# A nanobody against a PaaA-like domain

Target, a Rhizobium PaaA-like N-terminal domain-containing protein (possibly just one domain): MHYFKPSLKRSHQVFVAGDGSIWIGKDSGKSKKIIQSPPPWVTGLVSKLDGEHTIPRILSELKSERYDLTKCDVQDFVSALAGCGLIEES

Starting nanobody: QVQLQESGGGLVQAGGSLRLSCAASGTLSSNNIMGWYRQAPGKERELVASINTGGRTNYADSVKGRFTISRDNAKNTVYLQMNSLKPEDTAVYYCAVFDVDGDGDIRLVFYWGQGTQVTVSS

Predicted complex (target, then binder):
């Protein structure tokens, strides 16, 4: 499945905890998801899942932040998040 | 709980080769991504290569054509064959596993090894 402008679900908010973990979920929901111990490029990627960036643009911005990533790295991670129900369906 | 043990690092002359191994203990989901990161002094830990359970690989541009990642799903072991090594490859190499546990109290976890030093002398 290909995403044109991937976005986290609009009902979900993102919080980066002091230990670097990424918490994604509804404010009062019990279905929070946690990305534990992510490398910095993952934190950067999640911040760009706003429905306004194409995959190539996300990659370009991550490369400008000095992450040596490929388009497939970005696509694979977005697909993993989608498999967990965190990505808006297009 | 998954634990990772790297091996195979060392000192090698430029142009040489090394093979890194990383065995994962514990239970992994059927949808995990194994990979290698490296960290040179004063730099952030960067992705070098990754491989999913189906064998799809990704490489950083700086290592493409010189490094090959592979995995043995039966042994939960990931390998990094490093050829044509350059002094710029000198770093601590970390095994990483990204595991997506699926349903329930879902956690998306990066597990990290302790690291193995690779030093490439000119």
């Amino acid at each position: 499945m290909h995403y044109f402008k991937p976005s986290l679900k609009r009902s979900h908010q993102v919080f980066v905890a002091g230990d670097g973990s990424i918490w994604i979920g509804k404010d009062s929901g019990k279905s929070k998801k946690i990305i534990q111990s992510p490398p910095p490029w993952v934190t950067g990627l999640v911040s760009k899942l706003d429905g306004e960036h194409t995959i190539p643009r996300i990659l370009s911005e991550l490369k400008s932040e000095r992450y040596d990533l490929t388009k497939c790295d970005v696509q694979d991670f977005v697909s993993a998040l989608a498999g967990c129900g965190l990505i808006e369906e297009s | 709980q998954v634990q990772l043990q790297e091996s195979g690092g060392g000192l090698v002359q430029a142009g040489g080769s090394l093979r890194l191994s990383c065995a994962a203990s514990g239970t992994l989901s059927s949808n995990n991504i194994m990979g290698w990161y490296r960290q040179a002094p004063g730099k952030e830990r960067e992705l070098v290569a990754s491989i999913n359970t189906g064998g799809r690989t990704n490489y950083a541009d700086s290592v493409k054509g010189r490094f090959t990642i592979s995995r043995d799903n039966a042994k939960n072991t990931v390998y990094l064959q490093m050829n044509s090594l350059k002094p710029e490859d000198t770093a601590v190499y970390y095994c990483a596993v990204f595991d997506v546990d699926g349903d329930g109290d879902i956690r998306l976890v990066f597990y990290w090894g302790q690291g193995t030093q690779v030093t490439v002398s000119s």

The site combines a target strand (Lys33 to Gln36), the proline-rich turn after it, a loop around Asp68, and a helical face running from acidic Asp73 and Asp76 to nonpolar Phe77 and Cys84. The binder's CDR3 lies along the strand, CDR2 faces the helix's aspartates, and the framework meets the turn and loop.

All structures and binding effects here are model predictions, and experiments could show otherwise. Numbering is sequential along each chain, not by an antibody scheme. Mutated positions belong to the binder and their contact partners to the target. Each variant is made from, and compared with, the template: the best design so far, initially the starting nanobody.

## The helix face and the turn

Problem: Where is the R56K, F98W variant predicted to land relative to the template?

Solution: Below it. Lys56 keeps arginine's salt bridge to Asp76 and adds Cys72, while Trp98 reaches Ala80 as well as Phe77. These extra contacts leave the decline unexplained.

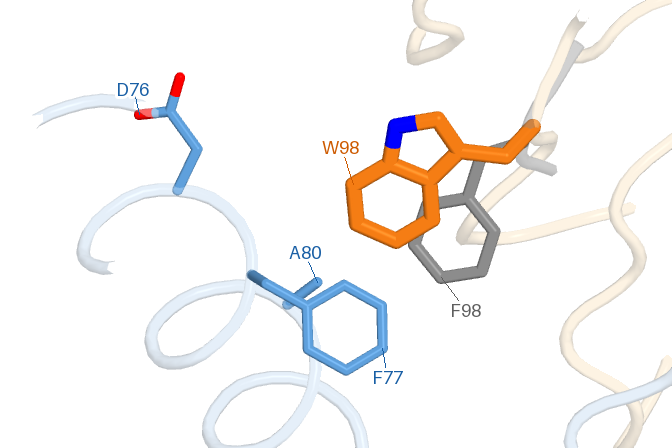
F98W beside Asp76, Phe77 and Ala80, with the old side chain gray, the new one orange and target residues blue. Each close-up shows one of several predicted models, with close polar atoms joined by dashes; a bond that most other predictions lack is treated as absent in the text.

Problem: Is the I106D, F110T variant predicted to be a stronger binder or a weaker one?

Solution: A weaker one. Asp106 stays against Lys33 and gains a backbone hydrogen bond to Ile34. Thr110 bonds to Ser37's backbone but loses the phenyl ring's contacts with Ile35, Pro38, Val42 and Phe77, probably leaving a nonpolar hollow underfilled.

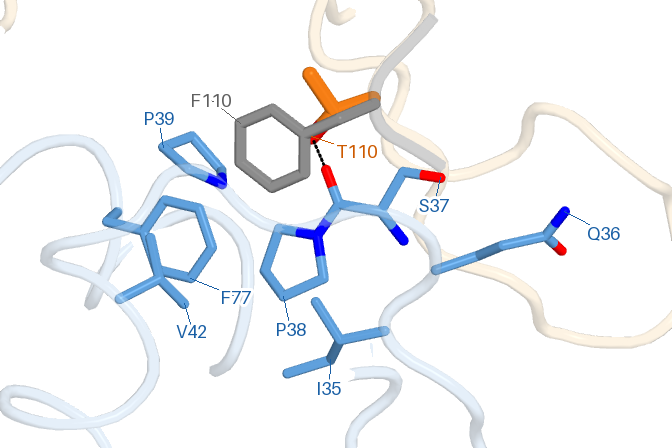
F110T among target Ile35, Pro38, Pro39, Val42 and Phe77.

Problem: How is the N58V, R107K variant modelled to bind compared with the template?

Solution: Far more weakly. Asn58 hydrogen-bonds to Asp73 and Asp76, whereas valine merely rests against Thr70, Cys72 and Asp73. Lys107 touches Gln36 without arginine's hydrogen bond. Either polar loss could matter.

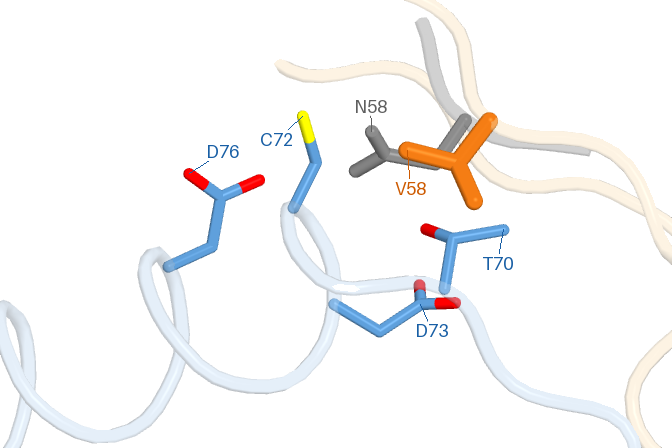
N58V near target Thr70, Cys72, Asp73 and Asp76.

Problem: Would you expect N58Y with I106L to help the binder engage the target?

Solution: No, it should hinder engagement greatly. Tyr58 extends to the backbone of Asp68, giving up the bonds to Asp73 and Asp76. Leu106 trades Lys33 contact for a backbone bond to Ile34. The ring may be a poor substitute for a compact amide.

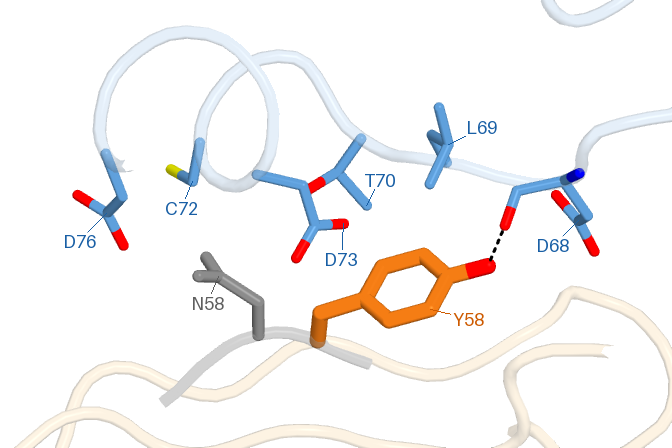
N58Y with target Asp68, Leu69, Thr70 and Asp73.

## CDR3 and CDR2 across the site

Problem: Where is the G102R, G104E variant predicted to land?

Solution: Above the template, which it replaces. Neither glycine has a steady contact; Arg102 only grazes Gly83, and Glu104 has no regular partner. The binder's Phe98 now reaches Ala80. Replacing flexible glycines may steady CDR3, though the contacts explain little.

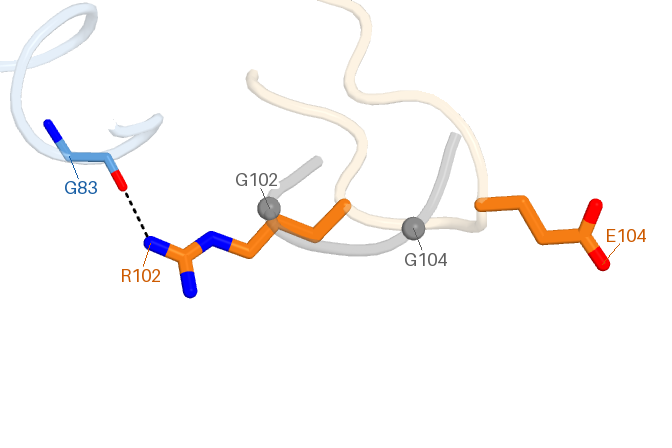
G102R and G104E with target Gly83.

Problem: Does the model make the N58L, Y59G variant stronger or weaker?

Solution: Much weaker. Leu58 lies against Cys72 and Asp73 but cannot make asparagine's side-chain hydrogen bonds, a likely penalty beside charged residues. Position 59 only brushes Thr70 either way, although glycine could loosen the binder's own structure.

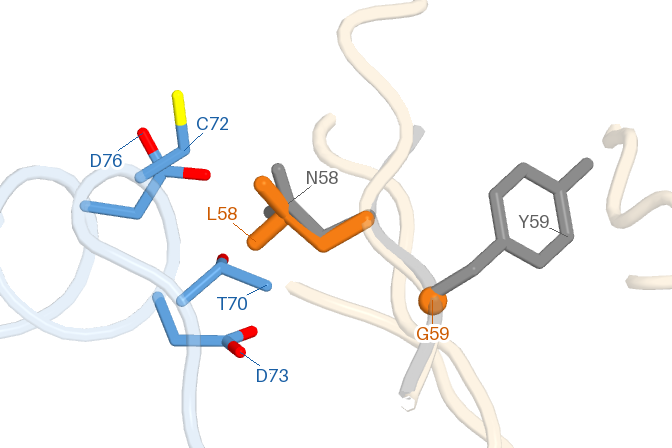
N58L and Y59G near target Thr70, Cys72, Asp73 and Asp76.

Problem: How does predicted binding change with R107K and L108Y?

Solution: It weakens sharply. Lys107 leaves Gln36 and hardly meets Ile34. Tyr108 retains leucine's backbone bonds to Ile34 and Gln36 and its contacts with Ile35 and Cys84, but the binder's Phe98 loses Ala80. The larger ring may disturb neighboring packing.

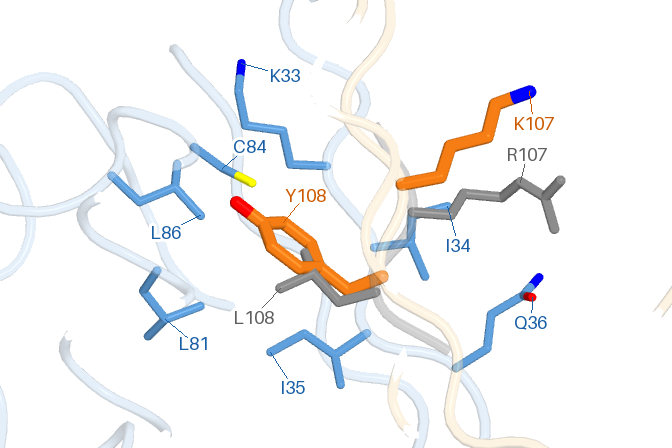
L108Y and R107K with target Ile34, Ile35, Gln36 and Cys84.

Problem: Would you expect N52T with F110W to help?

Solution: Yes, it should, and this variant becomes the template. Trp110 gives up Ile35 and Ser37 but keeps Pro38, Pro39, Val42, Phe77 and the backbone bond to Gln36. Previously without a partner, position 52 now skims Asp76, which the binder's Ile33 also contacts. A broad ring plausibly suits the proline-lined hollow, but neither mutation is tested alone.

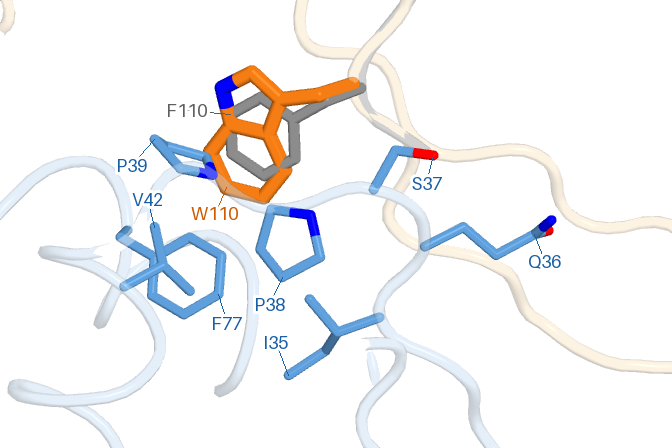
F110W against target Pro38, Pro39, Val42 and Phe77.

## Around Gln36 and Thr70

Problem: Where does the prediction place the Y59F, R107Y variant?

Solution: Below the template. Phe59, like tyrosine, scarcely reaches Thr70. Tyr107 leans on Ile34 instead of hydrogen-bonding to Gln36, suggesting that nonpolar contact may not make up for arginine's bond.

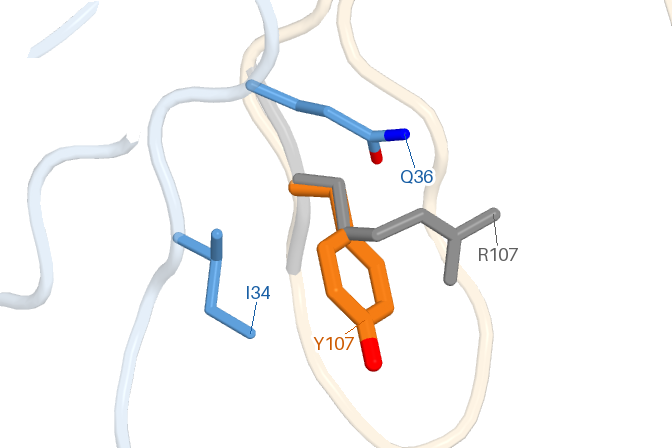
R107Y beside target Ile34 and Gln36.

Problem: Should the S50Y, Y59H variant be a stronger binder or a weaker one?

Solution: A weaker one, by prediction. Tyr50 keeps serine's hydrogen bond to Asp73 and adds Asp76, while His59 stays marginal to Thr70. However, binder residues Ile33, Leu47 and Ala60 lose Asp76, Leu69 and Asp68, respectively. Tyrosine's bulk may push these surfaces apart.

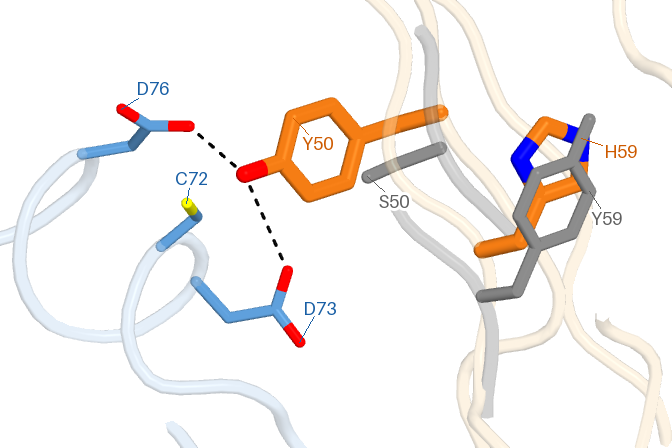
S50Y and Y59H near target Cys72, Asp73 and Asp76.

Problem: How is the N58L, F98W variant expected to bind?

Solution: Far more weakly than the template, and its placement is too uncertain to read contacts from. In the template, Asn58 bonds to Thr70 and rests on Asp73, while Phe98 covers Phe77 and Ala80. Both mutations appeared in earlier setbacks, so either could contribute.

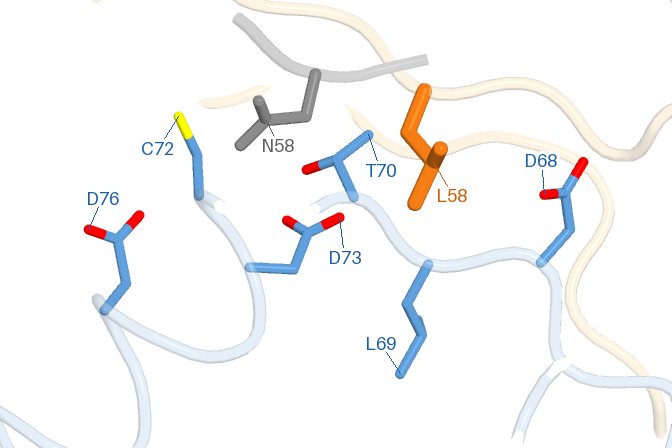
N58L near target Thr70, Asp73 and Asp76.

Problem: Would you expect R107G with V109E to help?

Solution: No, it should hinder engagement. Gly107 has no side chain to bond with Gln36, and the binder's Ile106 loses Cys84. Glu109 contacts Gln36 as valine does. Glycine's flexibility, or glutamate's lower preference for strands, may loosen the pairing.

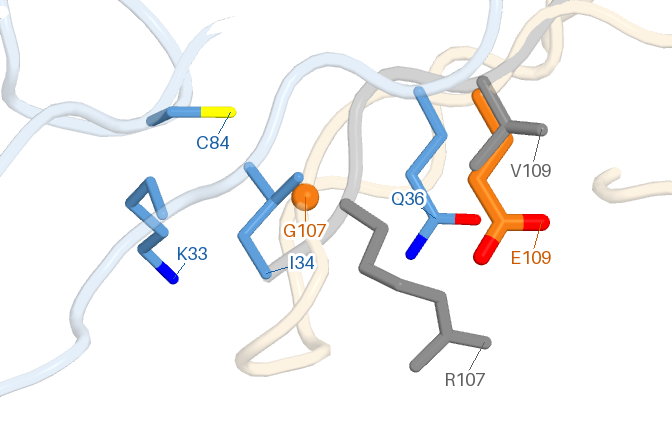
R107G and V109E with target Lys33, Ile34, Gln36 and Cys84.

## The strand–helix pocket and its surroundings

Problem: Where is the Y59S, L108I variant predicted to land?

Solution: Below the template. Leu108 now occupies a pocket formed by Ile35, Phe77, Ala80, Leu81 and Cys84; isoleucine keeps the backbone bonds but reaches only Ile35 and Cys84. Branching nearer the backbone may fit less well. Ser59 remains peripheral to Thr70, and the binder's Ser50 loses its Asp73 bond.

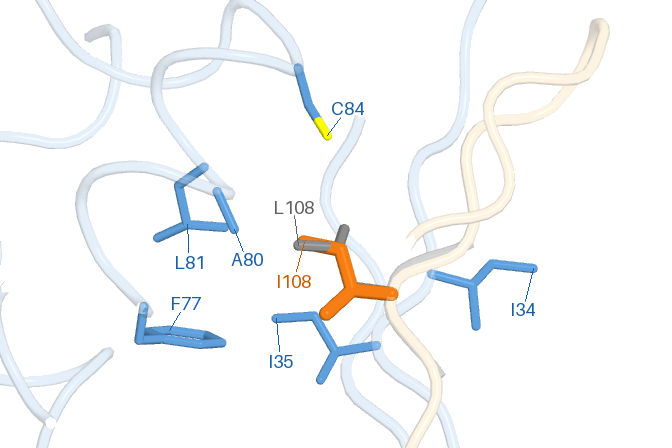
L108I among target Ile35, Phe77, Ala80, Leu81 and Cys84.

Problem: Is the R56Y, N58F variant modelled as stronger or weaker?

Solution: Much weaker, and it docks differently. Tyr56 meets Trp41, Asp68 and Leu69 in place of arginine's salt bridge to Asp76. Phe58 leaves Thr70 and Asp73 for Pro40, Trp41 and Tyr67. Losing these polar anchors may be what lets the binder shift.

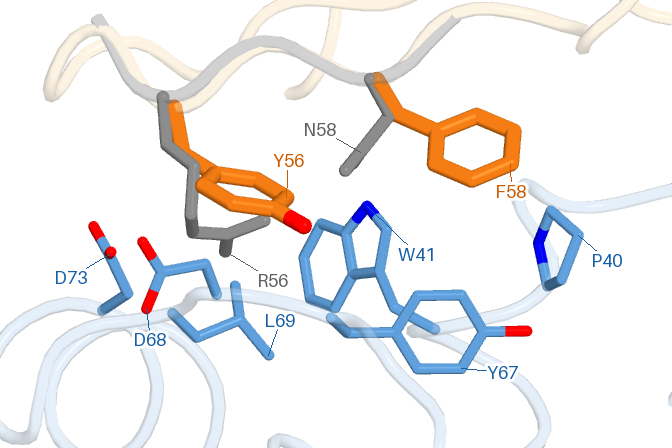
N58F and R56Y near target Pro40, Trp41, Tyr67 and Asp68, with the old binder laid onto the new pose.

Problem: How does the I106L, L108Y variant compare in predicted binding?

Solution: It binds far more weakly. Leu106 preserves isoleucine's contacts. Tyr108 gains a hydrogen bond to Ala80's backbone but loses Phe77, while the binder's Phe98 loses Ala80 and its Ile33 loses Asp76. Again, tyrosine may be too large for the pocket.

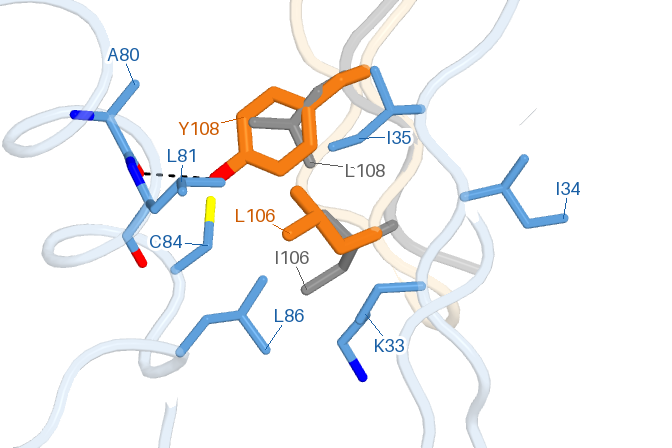
L108Y and I106L with target Lys33, Ile35, Ala80, Leu81 and Cys84.

Problem: Would you expect T57A with V109I to help?

Solution: Yes, it should, and both mutations carry into the new template. Position 57 has no steady contact before or after, and Ile109 rests on Gln36 as valine does. Isoleucine retains strand-favoring branching with more surface, but the contacts show no clear cause.

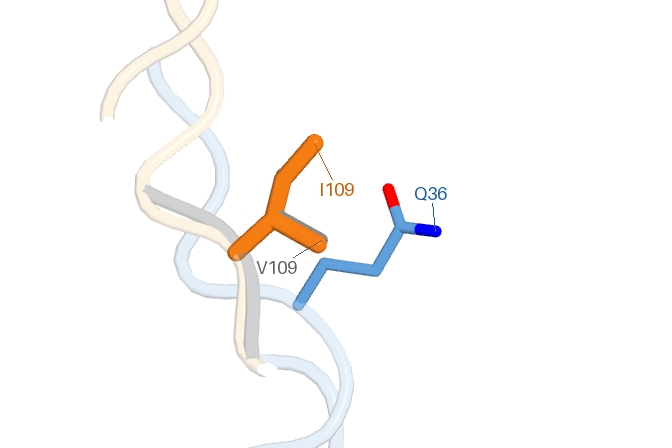
V109I beside target Gln36.

Problem: Where is the T53V, D101E variant predicted to land?

Solution: On par, so the template stays. Neither position holds a contact before or after, which may explain the tolerance. The binder's Arg107 loses its Gln36 bond without evident cost, so that bond alone seems dispensable.

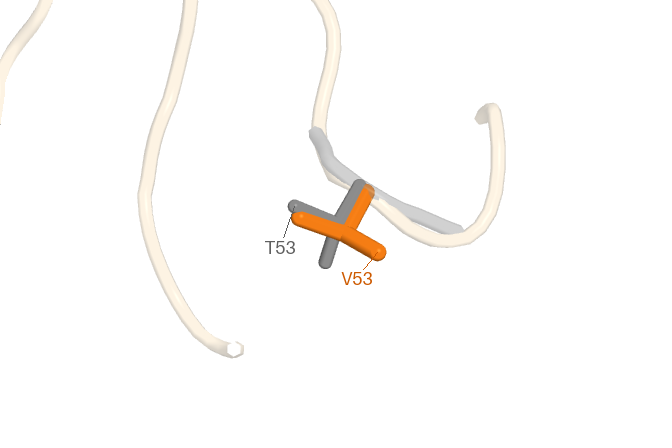
T53V, with no target residue close enough to draw.

Problem: Is the N58H, L108A variant expected to be stronger or weaker?

Solution: Far weaker. His58 swaps asparagine's Asp73 bond for one to Asp76 and touches Cys72. Ala108 keeps the backbone pairing but, of the pocket residues, reaches only Ile35. The vacated space probably hurts, though histidine may share the cost.

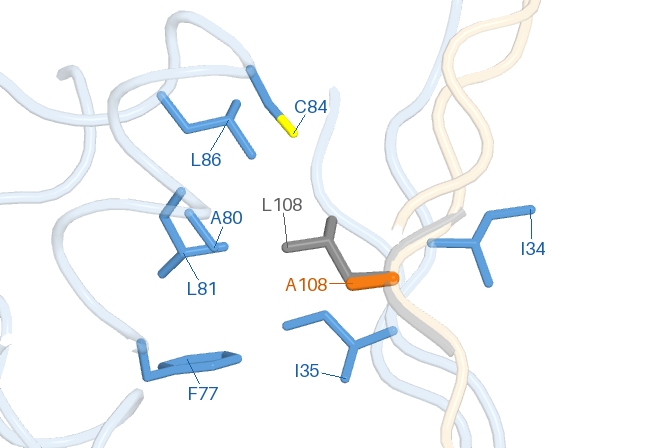
L108A facing target Ile35, Phe77, Ala80, Leu81 and Cys84.

Problem: How is the S50G, L108S variant modelled to bind?

Solution: Far more weakly than the template, with no reliable docking to inspect. Ser50 only grazes Asp73 in the template, whereas Leu108 fills the pocket. Putting small, polar serine in that nonpolar space is the likelier cause.

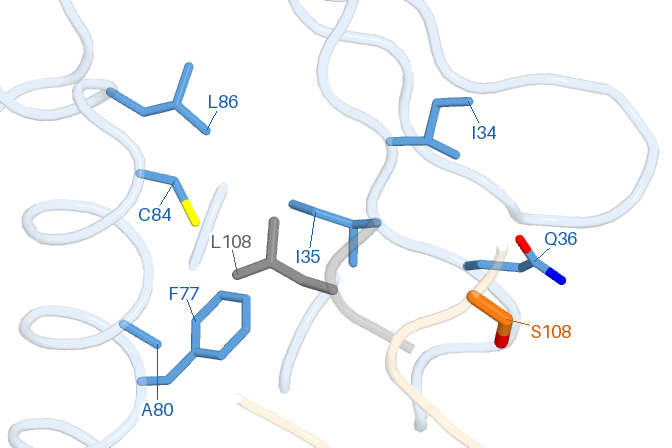
L108S near target Ile35, Phe77, Ala80 and Cys84, with the variant laid onto the earlier design's pose.

## The whole interface

The best design carries N52T, T57A, G102R, G104E, V109I and F110W. Its predicted binding is far better than the starting nanobody's, and its interface is modelled with confidence.

Final sequence: QVQLQESGGGLVQAGGSLRLSCAASGTLSSNNIMGWYRQAPGKERELVASITTGGRANYADSVKGRFTISRDNAKNTVYLQMNSLKPEDTAVYYCAVFDVDRDEDIRLIWYWGQGTQVTVSS

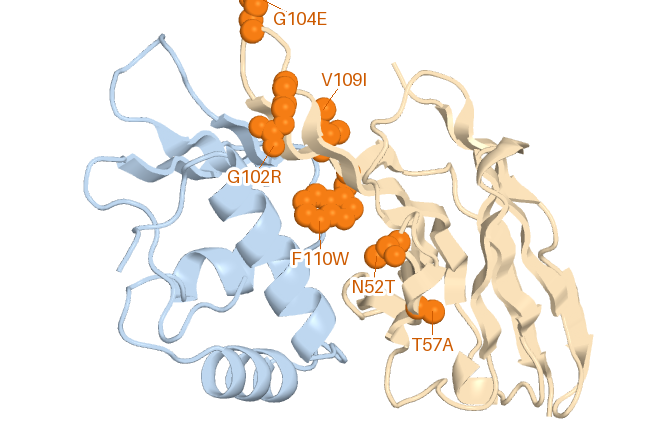
The final complex, target pale blue and binder pale orange, with side chains that differ from the start as orange spheres.

Because mutations come in pairs, preferences at single positions are inferences. The predictions favor a CDR3 whose backbone pairs with target Ile34 and Gln36, with leucine at 108 filling the strand–helix pocket and a large aromatic at 110 against Pro38, Pro39, Val42 and Phe77. Binder Ile106, Arg107, Ile109 and Phe98 support this arrangement, while framework Tyr37 and Trp112 rest on target Pro39.

Beside the acidic end of the helix, they favor Arg56 for its Asp76 salt bridge and small, polar Asn58 near Asp73. They disfavor nonpolar or ring-bearing replacements at 58, larger, smaller or differently branched residues at 108, a small polar residue at 110, and bulk at 50. Added contacts or hydrogen bonds are no guarantee of better predicted binding, especially when neighboring packing is lost.